User: The target is a YybH family protein from an unclassified Thioalkalivibrio.

Target sequence: MATFPSPQSAEAAFYEAFQAGDPQGMREVWHDSDECVCIHPGGERLQGTDVILESWDDILPGMRGVVVHRTQVTAIPGDDLVLHVLRENLYVHGERRGVMLATNGYRQVGDSWRMVLHHASPDPEPAPEWPTGGMH

Starting minibinder sequence: MKKYEKEVEILTKIGKKNGKEYKLEEVIEKYKGDPYVHVNFKYYKKEGKKWKLLFNELVSLKNATIEEAKKLLEEKLKEFLEKQ

Reply: Every structure and outcome here is a computed prediction, and none is an experimental measurement.

User: What happens with the binder replacement Tyr36 to Trp?

Reply: The predicted effect is positive, and this candidate becomes the running best. From the third strand, Tyr36 lies against the target's Ala12 and Ala13 and hydrogen bonds to Glu16. Trp gives up that bond and Ala13, but spans Ser9, Ala12 and Glu16. The binder's His38 and Gln84 also gain hydrogen bonds to the target's backbone. A broader ring plausibly suits this helix face, whose small side chains leave room for it.

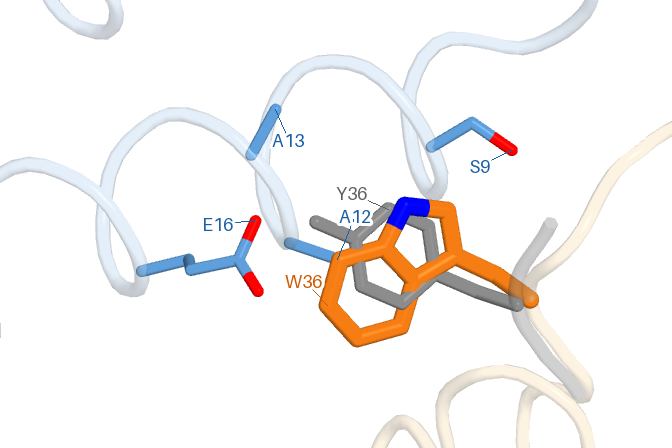
Tyr36 to Trp beside the target's Ser9, Ala12, Ala13 and Glu16, with the old side chain gray, the new one orange and target residues blue. Throughout, dashed lines are the polar contacts of just the one model drawn; only those that persist from model to model count as bonds in the text.

User: And Lys83 to Phe, in the binder's helix?

Reply: The predicted effect is neutral, so Lys83 stays. Both side chains rest on the target's Trp130, and the binder's Gln84 loses its hydrogen bond to the backbone of target Pro131. Lysine's hydrocarbon stem may serve as well here as a ring.

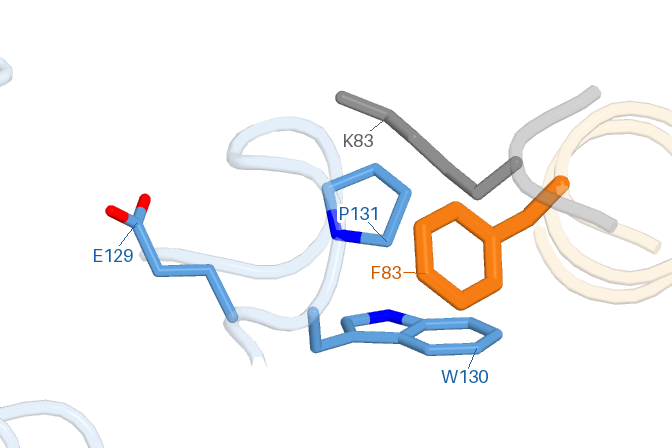
Lys83 to Phe, with the target's Glu129, Trp130 and Pro131.

User: What about Glu29 to Lys together with Lys52 to Leu?

Reply: This pair has a negative predicted effect and is dropped. Glu29, on the second strand, hydrogen bonds to the target's Gln8, which Lys only grazes. The binder's His38 also loses its hold on target Ser9. Position 52 makes no lasting contact either way, so weaker anchoring to the helix is a plausible cause, though neither replacement is isolated.

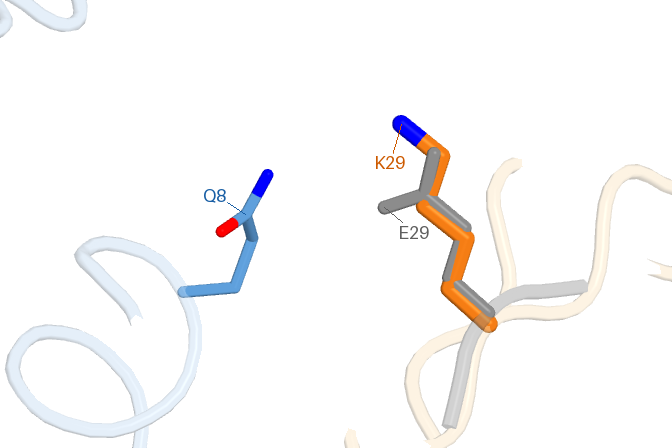
Glu29 to Lys, with the target's Gln8.

User: How do Lys2 to His and Tyr31 to His fare?

Reply: They are neutral in the prediction, and the running best is unchanged. His2 loses the loop contact that Lys2 makes with the target's Asp111, while His31 covers the target's Pro5 and Ser6 as Tyr does. A smaller ring seems adequate there.

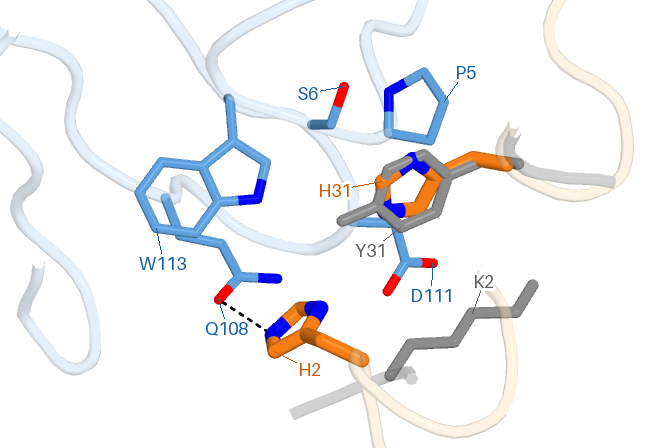
Tyr31 to His and Lys2 to His, with the target's Pro5, Ser6, Gln108, Asp111 and Trp113.

User: What does Tyr4 to Phe do?

Reply: No real effect is predicted, and Tyr4 remains. Phe keeps this loop's contacts with the target's Pro5 and Asp111 but lacks the hydroxyl to hydrogen bond with the Asp111 backbone. That bond appears dispensable.

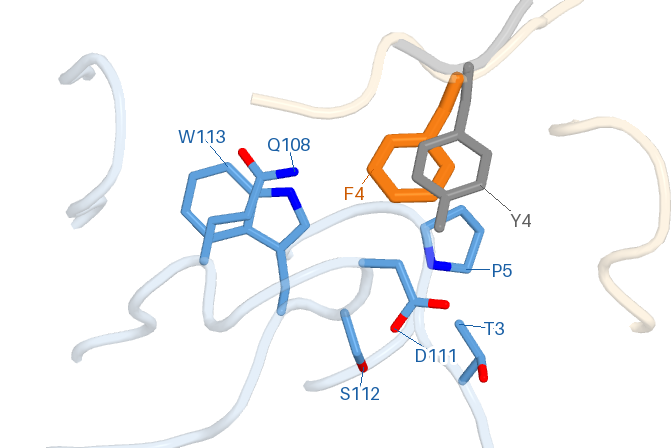
Tyr4 to Phe, with target residues including Pro5, Asp111 and Trp113.

User: What about Glu9 to Lys with Phe55 to Met?

Reply: The effect is predicted to be positive, and both replacements enter the running best. On the fourth strand, Phe55 touches the target's Trp130 and Pro131, whereas Met reaches Thr71, Gln72 and Trp130. A flexible nonpolar chain may fit better between the target's strand and its tail. Binder position 9 has no consistent target contact, but its charge reversal could matter to this acidic target, so the credit cannot be divided.

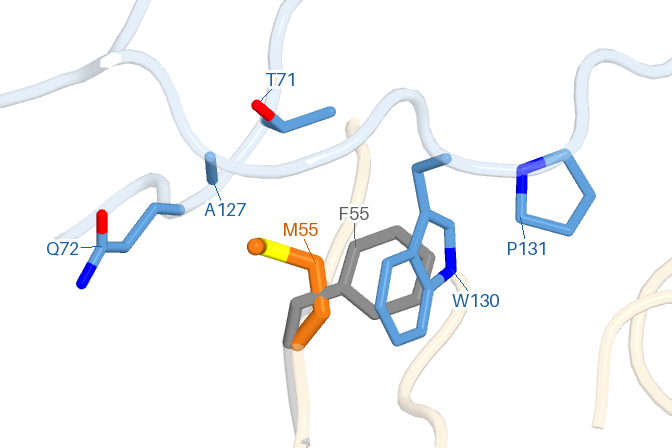
Phe55 to Met, with target residues including Thr71, Gln72, Trp130 and Pro131.

User: And Tyr4 to Asn with Glu57 to Asn?

Reply: Here the predicted effect is negative, so neither is kept. Asn4 still touches the target's Pro5. On the fourth strand, Glu57 hydrogen bonds to the target's His69 and lies against Thr71, and Asn trades both for a bond to the backbone of target Pro131. Losing that grip on the target's strand may be the cost, although the missing ring at binder position 4 could contribute.

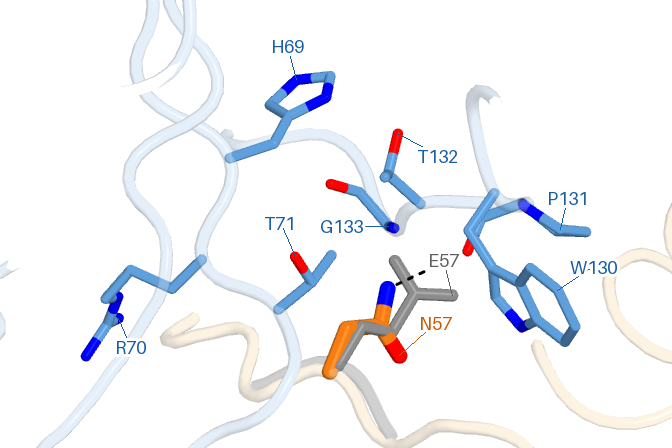
Glu57 to Asn, with target residues including His69, Thr71 and Pro131.

User: How does a candidate with Glu25 to Lys and Lys76 to Tyr compare?

Reply: Its predicted effect is neutral, and it is set aside. Position 25 stays clear of the target. In the binder's helix, Lys76 meets the target's Thr132 and Gly133, while Tyr meets only Thr132. The binder's Glu57 also loses its bond to target His69, so that bond alone seems not to be decisive.

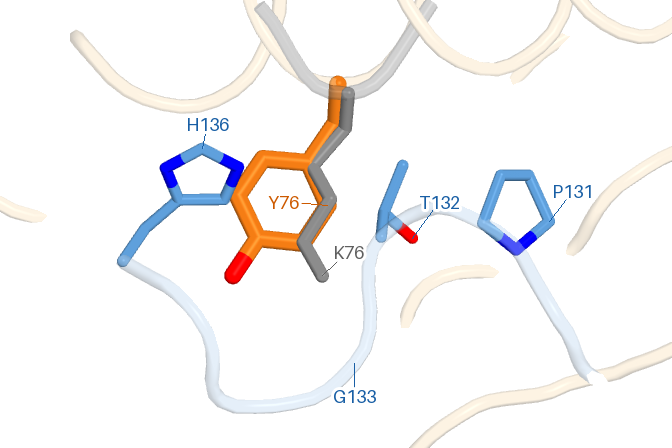
Lys76 to Tyr, with the target's Pro131, Thr132, Gly133 and His136.

User: What does Tyr4 to Phe do now that Lys9 and Met55 are present?

Reply: Again the prediction is neutral, and Tyr4 stays. Phe adds the target's Asp111 to the existing Pro5 contact, while the binder's Met1 and Lys76 slip away from target Asp79 and Thr132. The two rings look interchangeable.

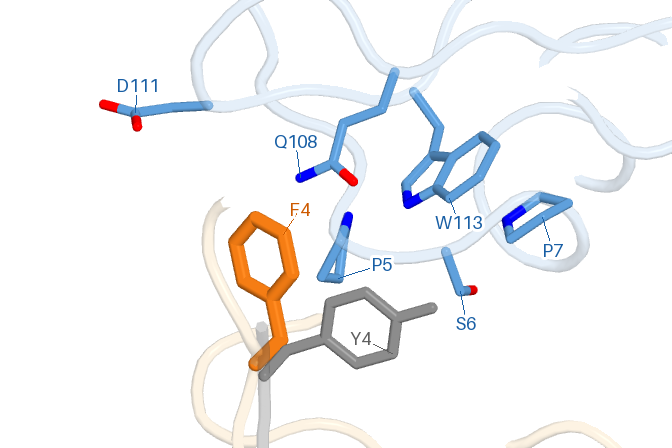
Tyr4 to Phe, with target residues including Pro5, Gln108 and Asp111.

User: And Ile14 to Lys?

Reply: It has no appreciable predicted effect and is not carried forward. This first-strand position makes no lasting target contact with either side chain, which probably explains the indifference.

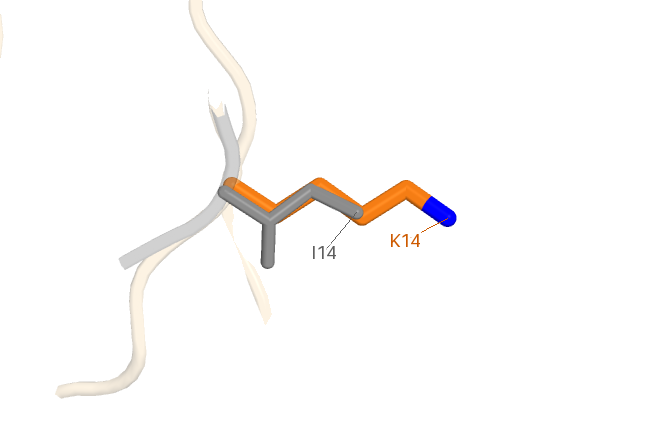
Ile14 to Lys, with no target residue near enough to be drawn.

User: What comes of Leu58 to Asn?

Reply: The predicted effect is neutral, leaving Leu58 in place. Both residues touch the target's Arg70 and Val73 and form a backbone-to-backbone hydrogen bond with Arg70. Strand pairing works through the main chain, which may be why a polar side chain is tolerated, even with a few contacts lost elsewhere.

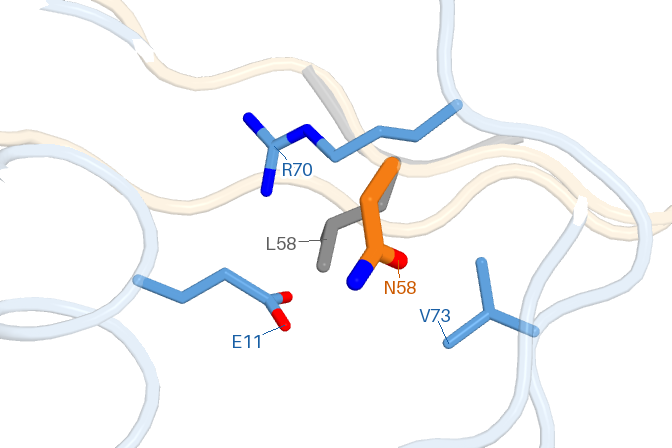
Leu58 to Asn, with the target's Glu11, Arg70 and Val73.

User: What about Trp36 to Tyr along with Met55 to Tyr?

Reply: A strongly negative effect is predicted, and the running best keeps Trp36 and Met55. Tyr36 touches the target's Ser9 and Ala12 and hydrogen bonds to Glu16, where Trp lies against all of them. Tyr55 holds the target's Thr71 and Trp130 but loses Gln72. The pair undoes an earlier gain at 36 and puts a rigid ring back at 55, so both may contribute.

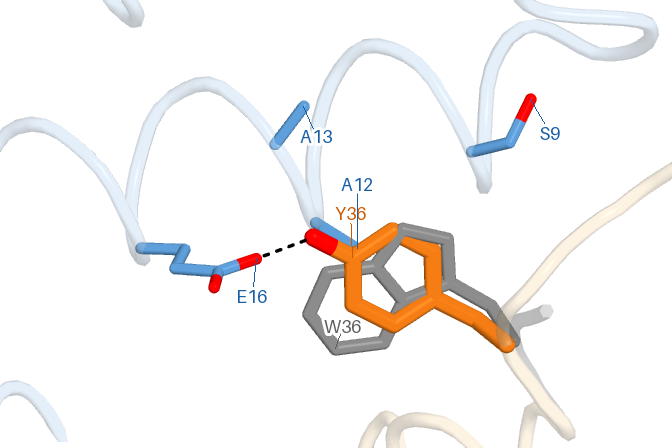
Trp36 to Tyr, with the target's Ser9, Ala12, Ala13 and Glu16.

User: And Tyr4 to Phe combined with Lys76 to Leu?

Reply: Together they have a neutral predicted effect, and neither is adopted. Phe4 again touches the target's Asp111 as well as Pro5. Leu76 keeps the target's Thr132 and swaps Gly133 for Met135, a nonpolar pairing that brings no evident gain.

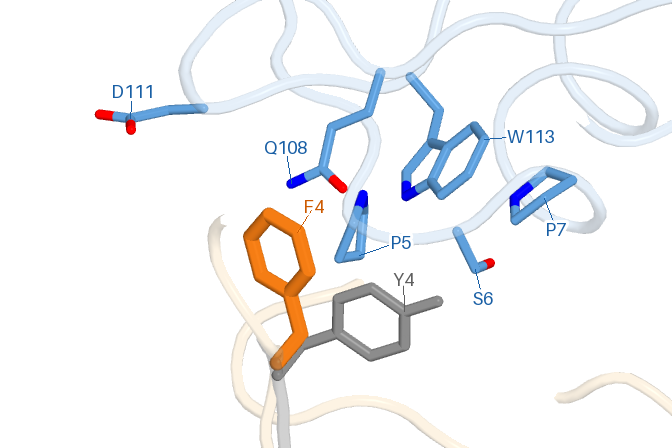
Tyr4 to Phe, with target residues including Pro5, Ser6 and Asp111.

User: How does Asp34 to Gln fare?

Reply: The predicted effect is negative, so Asp34 is retained. From its loop, Asp touches the target's Pro5 and hydrogen bonds to Ser9, and Gln keeps only Pro5. The binder's Glu29 and Lys2 also lose hydrogen bonds to target Gln8 and Gln108. A short carboxylate probably has the right reach for Ser9 and helps seat the surrounding region.

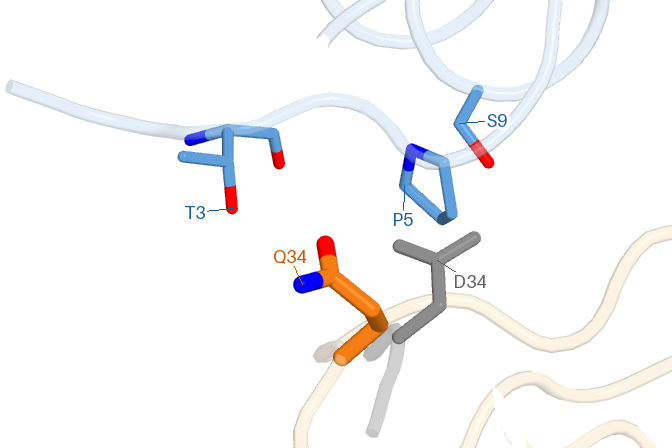
Asp34 to Gln, with the target's Thr3, Pro5 and Ser9.

User: What about Glu75 to Leu?

Reply: Neutral is the prediction, and Glu75 stays. This helix residue only brushes the target's Gly133 and Met135, and Leu forms no persistent contact. A greasier side chain likely adds little when it finds nothing to cover.

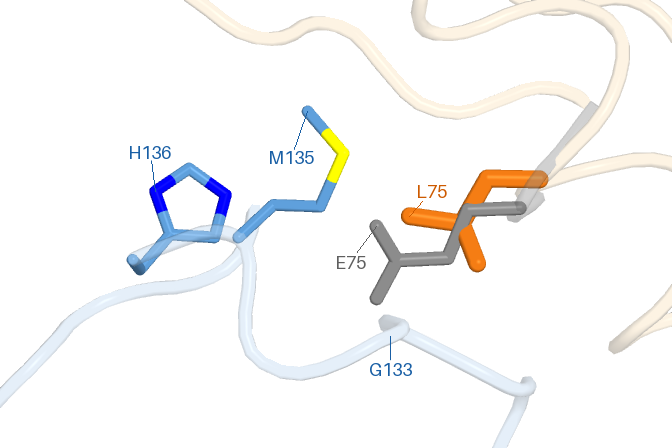
Glu75 to Leu, with the target's Gly133, Met135 and His136.

User: What happens with Lys76 to Tyr and Glu79 to Lys?

Reply: This candidate has a positive predicted effect and takes over as the running best. Tyr76 contacts the target's Thr132 and Met135, where Lys76 meets Thr132 and Gly133. Glu79 merely skims the target's tail, but Lys79 settles against Pro131, Thr132 and Met135, perhaps using its long hydrocarbon stem. Tyr76 brings no gain when paired with Lys25, which points to Lys79 or the combination, though Lys79 is never tried alone.

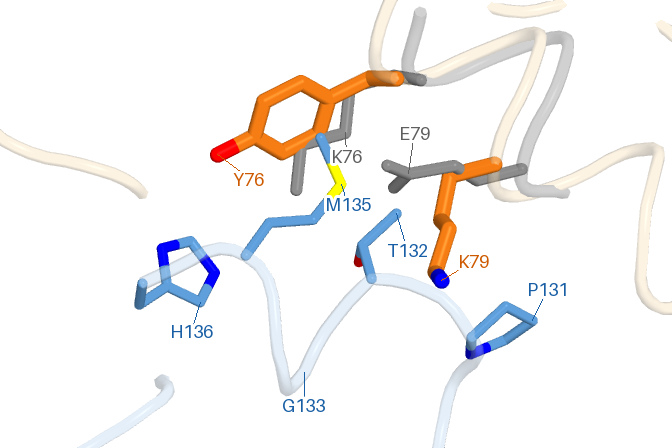
Lys76 to Tyr and Glu79 to Lys, with target residues including Pro131, Thr132 and Met135.

User: And Glu29 to Asp with Lys62 to Ile?

Reply: The predicted effect is negative, by a large margin, and both are discarded. Asp29 preserves the hydrogen bond to the target's Gln8. Ile62, on the fourth strand, loses the salt bridge and all steady contact that Lys has with target Glu16. The binder's helix also lets go of target Met135. The lost charge pair is the likeliest cause, but it is not isolated.

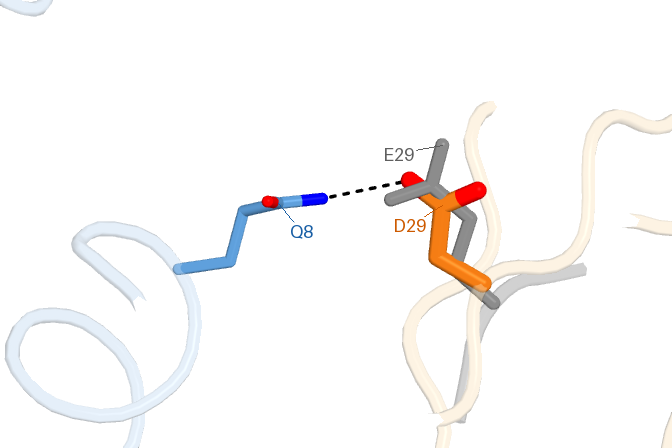
Glu29 to Asp, with the target's Gln8.

User: What about Glu57 to Asp and Glu75 to Phe?

Reply: Their predicted effect is strongly negative, so the running best stands. Asp57 keeps the hydrogen bonds to the target's His69 and Thr132 and the contact with Thr71, and it also leans on His69. Phe75 touches target Met135, as Glu does. The contacts do not explain the drop.

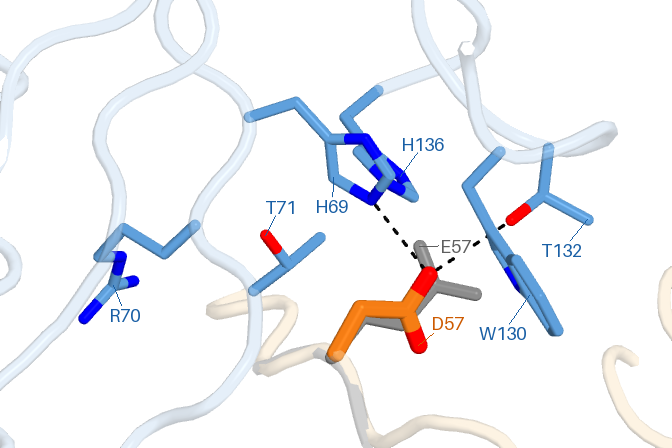
Glu57 to Asp, with target residues including His69, Thr71 and Thr132.

User: How do Tyr31 to Leu and Met55 to Gln turn out?

Reply: The prediction is a negative effect, and neither is carried forward. Leu31 still covers the target's Pro5 and Ser6. Gln55 keeps target Trp130 and hydrogen bonds to the Gln72 backbone, but no longer nestles against Thr71 and Gln72. The binder's Lys2 and Glu29 lose contacts too. A polar amide may suit this spot less than Met, though losing the ring at 31 could also matter.

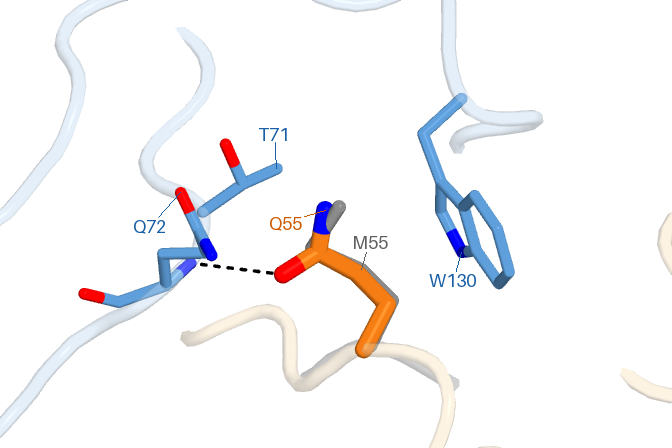
Met55 to Gln, with the target's Thr71, Gln72 and Trp130.

User: Which candidate is best overall?

Reply: The best carries Glu9 to Lys, Tyr36 to Trp, Phe55 to Met, Lys76 to Tyr and Glu79 to Lys. Their combined predicted effect is strongly positive relative to the start, and the interface is modelled with confidence.

Final sequence: MKKYEKEVKILTKIGKKNGKEYKLEEVIEKYKGDPWVHVNFKYYKKEGKKWKLLMNELVSLKNATIEEAKKLLEEYLKKFLEKQ

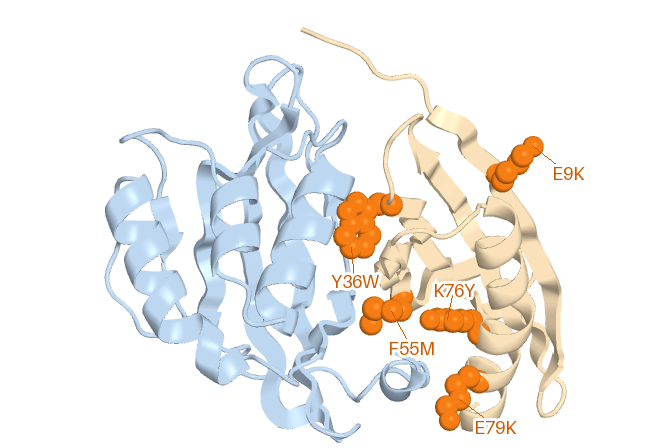
The whole final complex, with the target pale blue, the binder pale orange and side chains that differ from the start as orange spheres.

User: What does this target want from a binder?

Reply: Against the target's first helix, the predictions favor a broad ring at binder position 36, with polar partners around it: Asp34 and His38 for the target's Ser9, Glu29 for Gln8, and Lys62 for a salt bridge to Glu16. Nearby, binder positions 4 and 31 cover target Pro5 and accept more than one kind of ring.

Along the target's strand, the favored designs pair the backbones of binder Asn56 and Leu58 with target Gln72 and Arg70. They keep Glu57 facing target His69 and place flexible, nonpolar Met55 between target Thr71 and Trp130. On the target's tail, the predictions favor binder Tyr76 and Lys79 together against Thr132 and Met135, with Phe80 beside Trp130.

The clearest thing to avoid is trading Asp34 for the longer, uncharged Gln. The predictions also disfavor candidates that remove the charge at 62, reverse it at 29, shorten Glu57 or put Tyr or Gln at 55, though each of these comes paired with another replacement. Simply adding hydrophobic side chains at 75 or 83 brings no predicted gain in binding.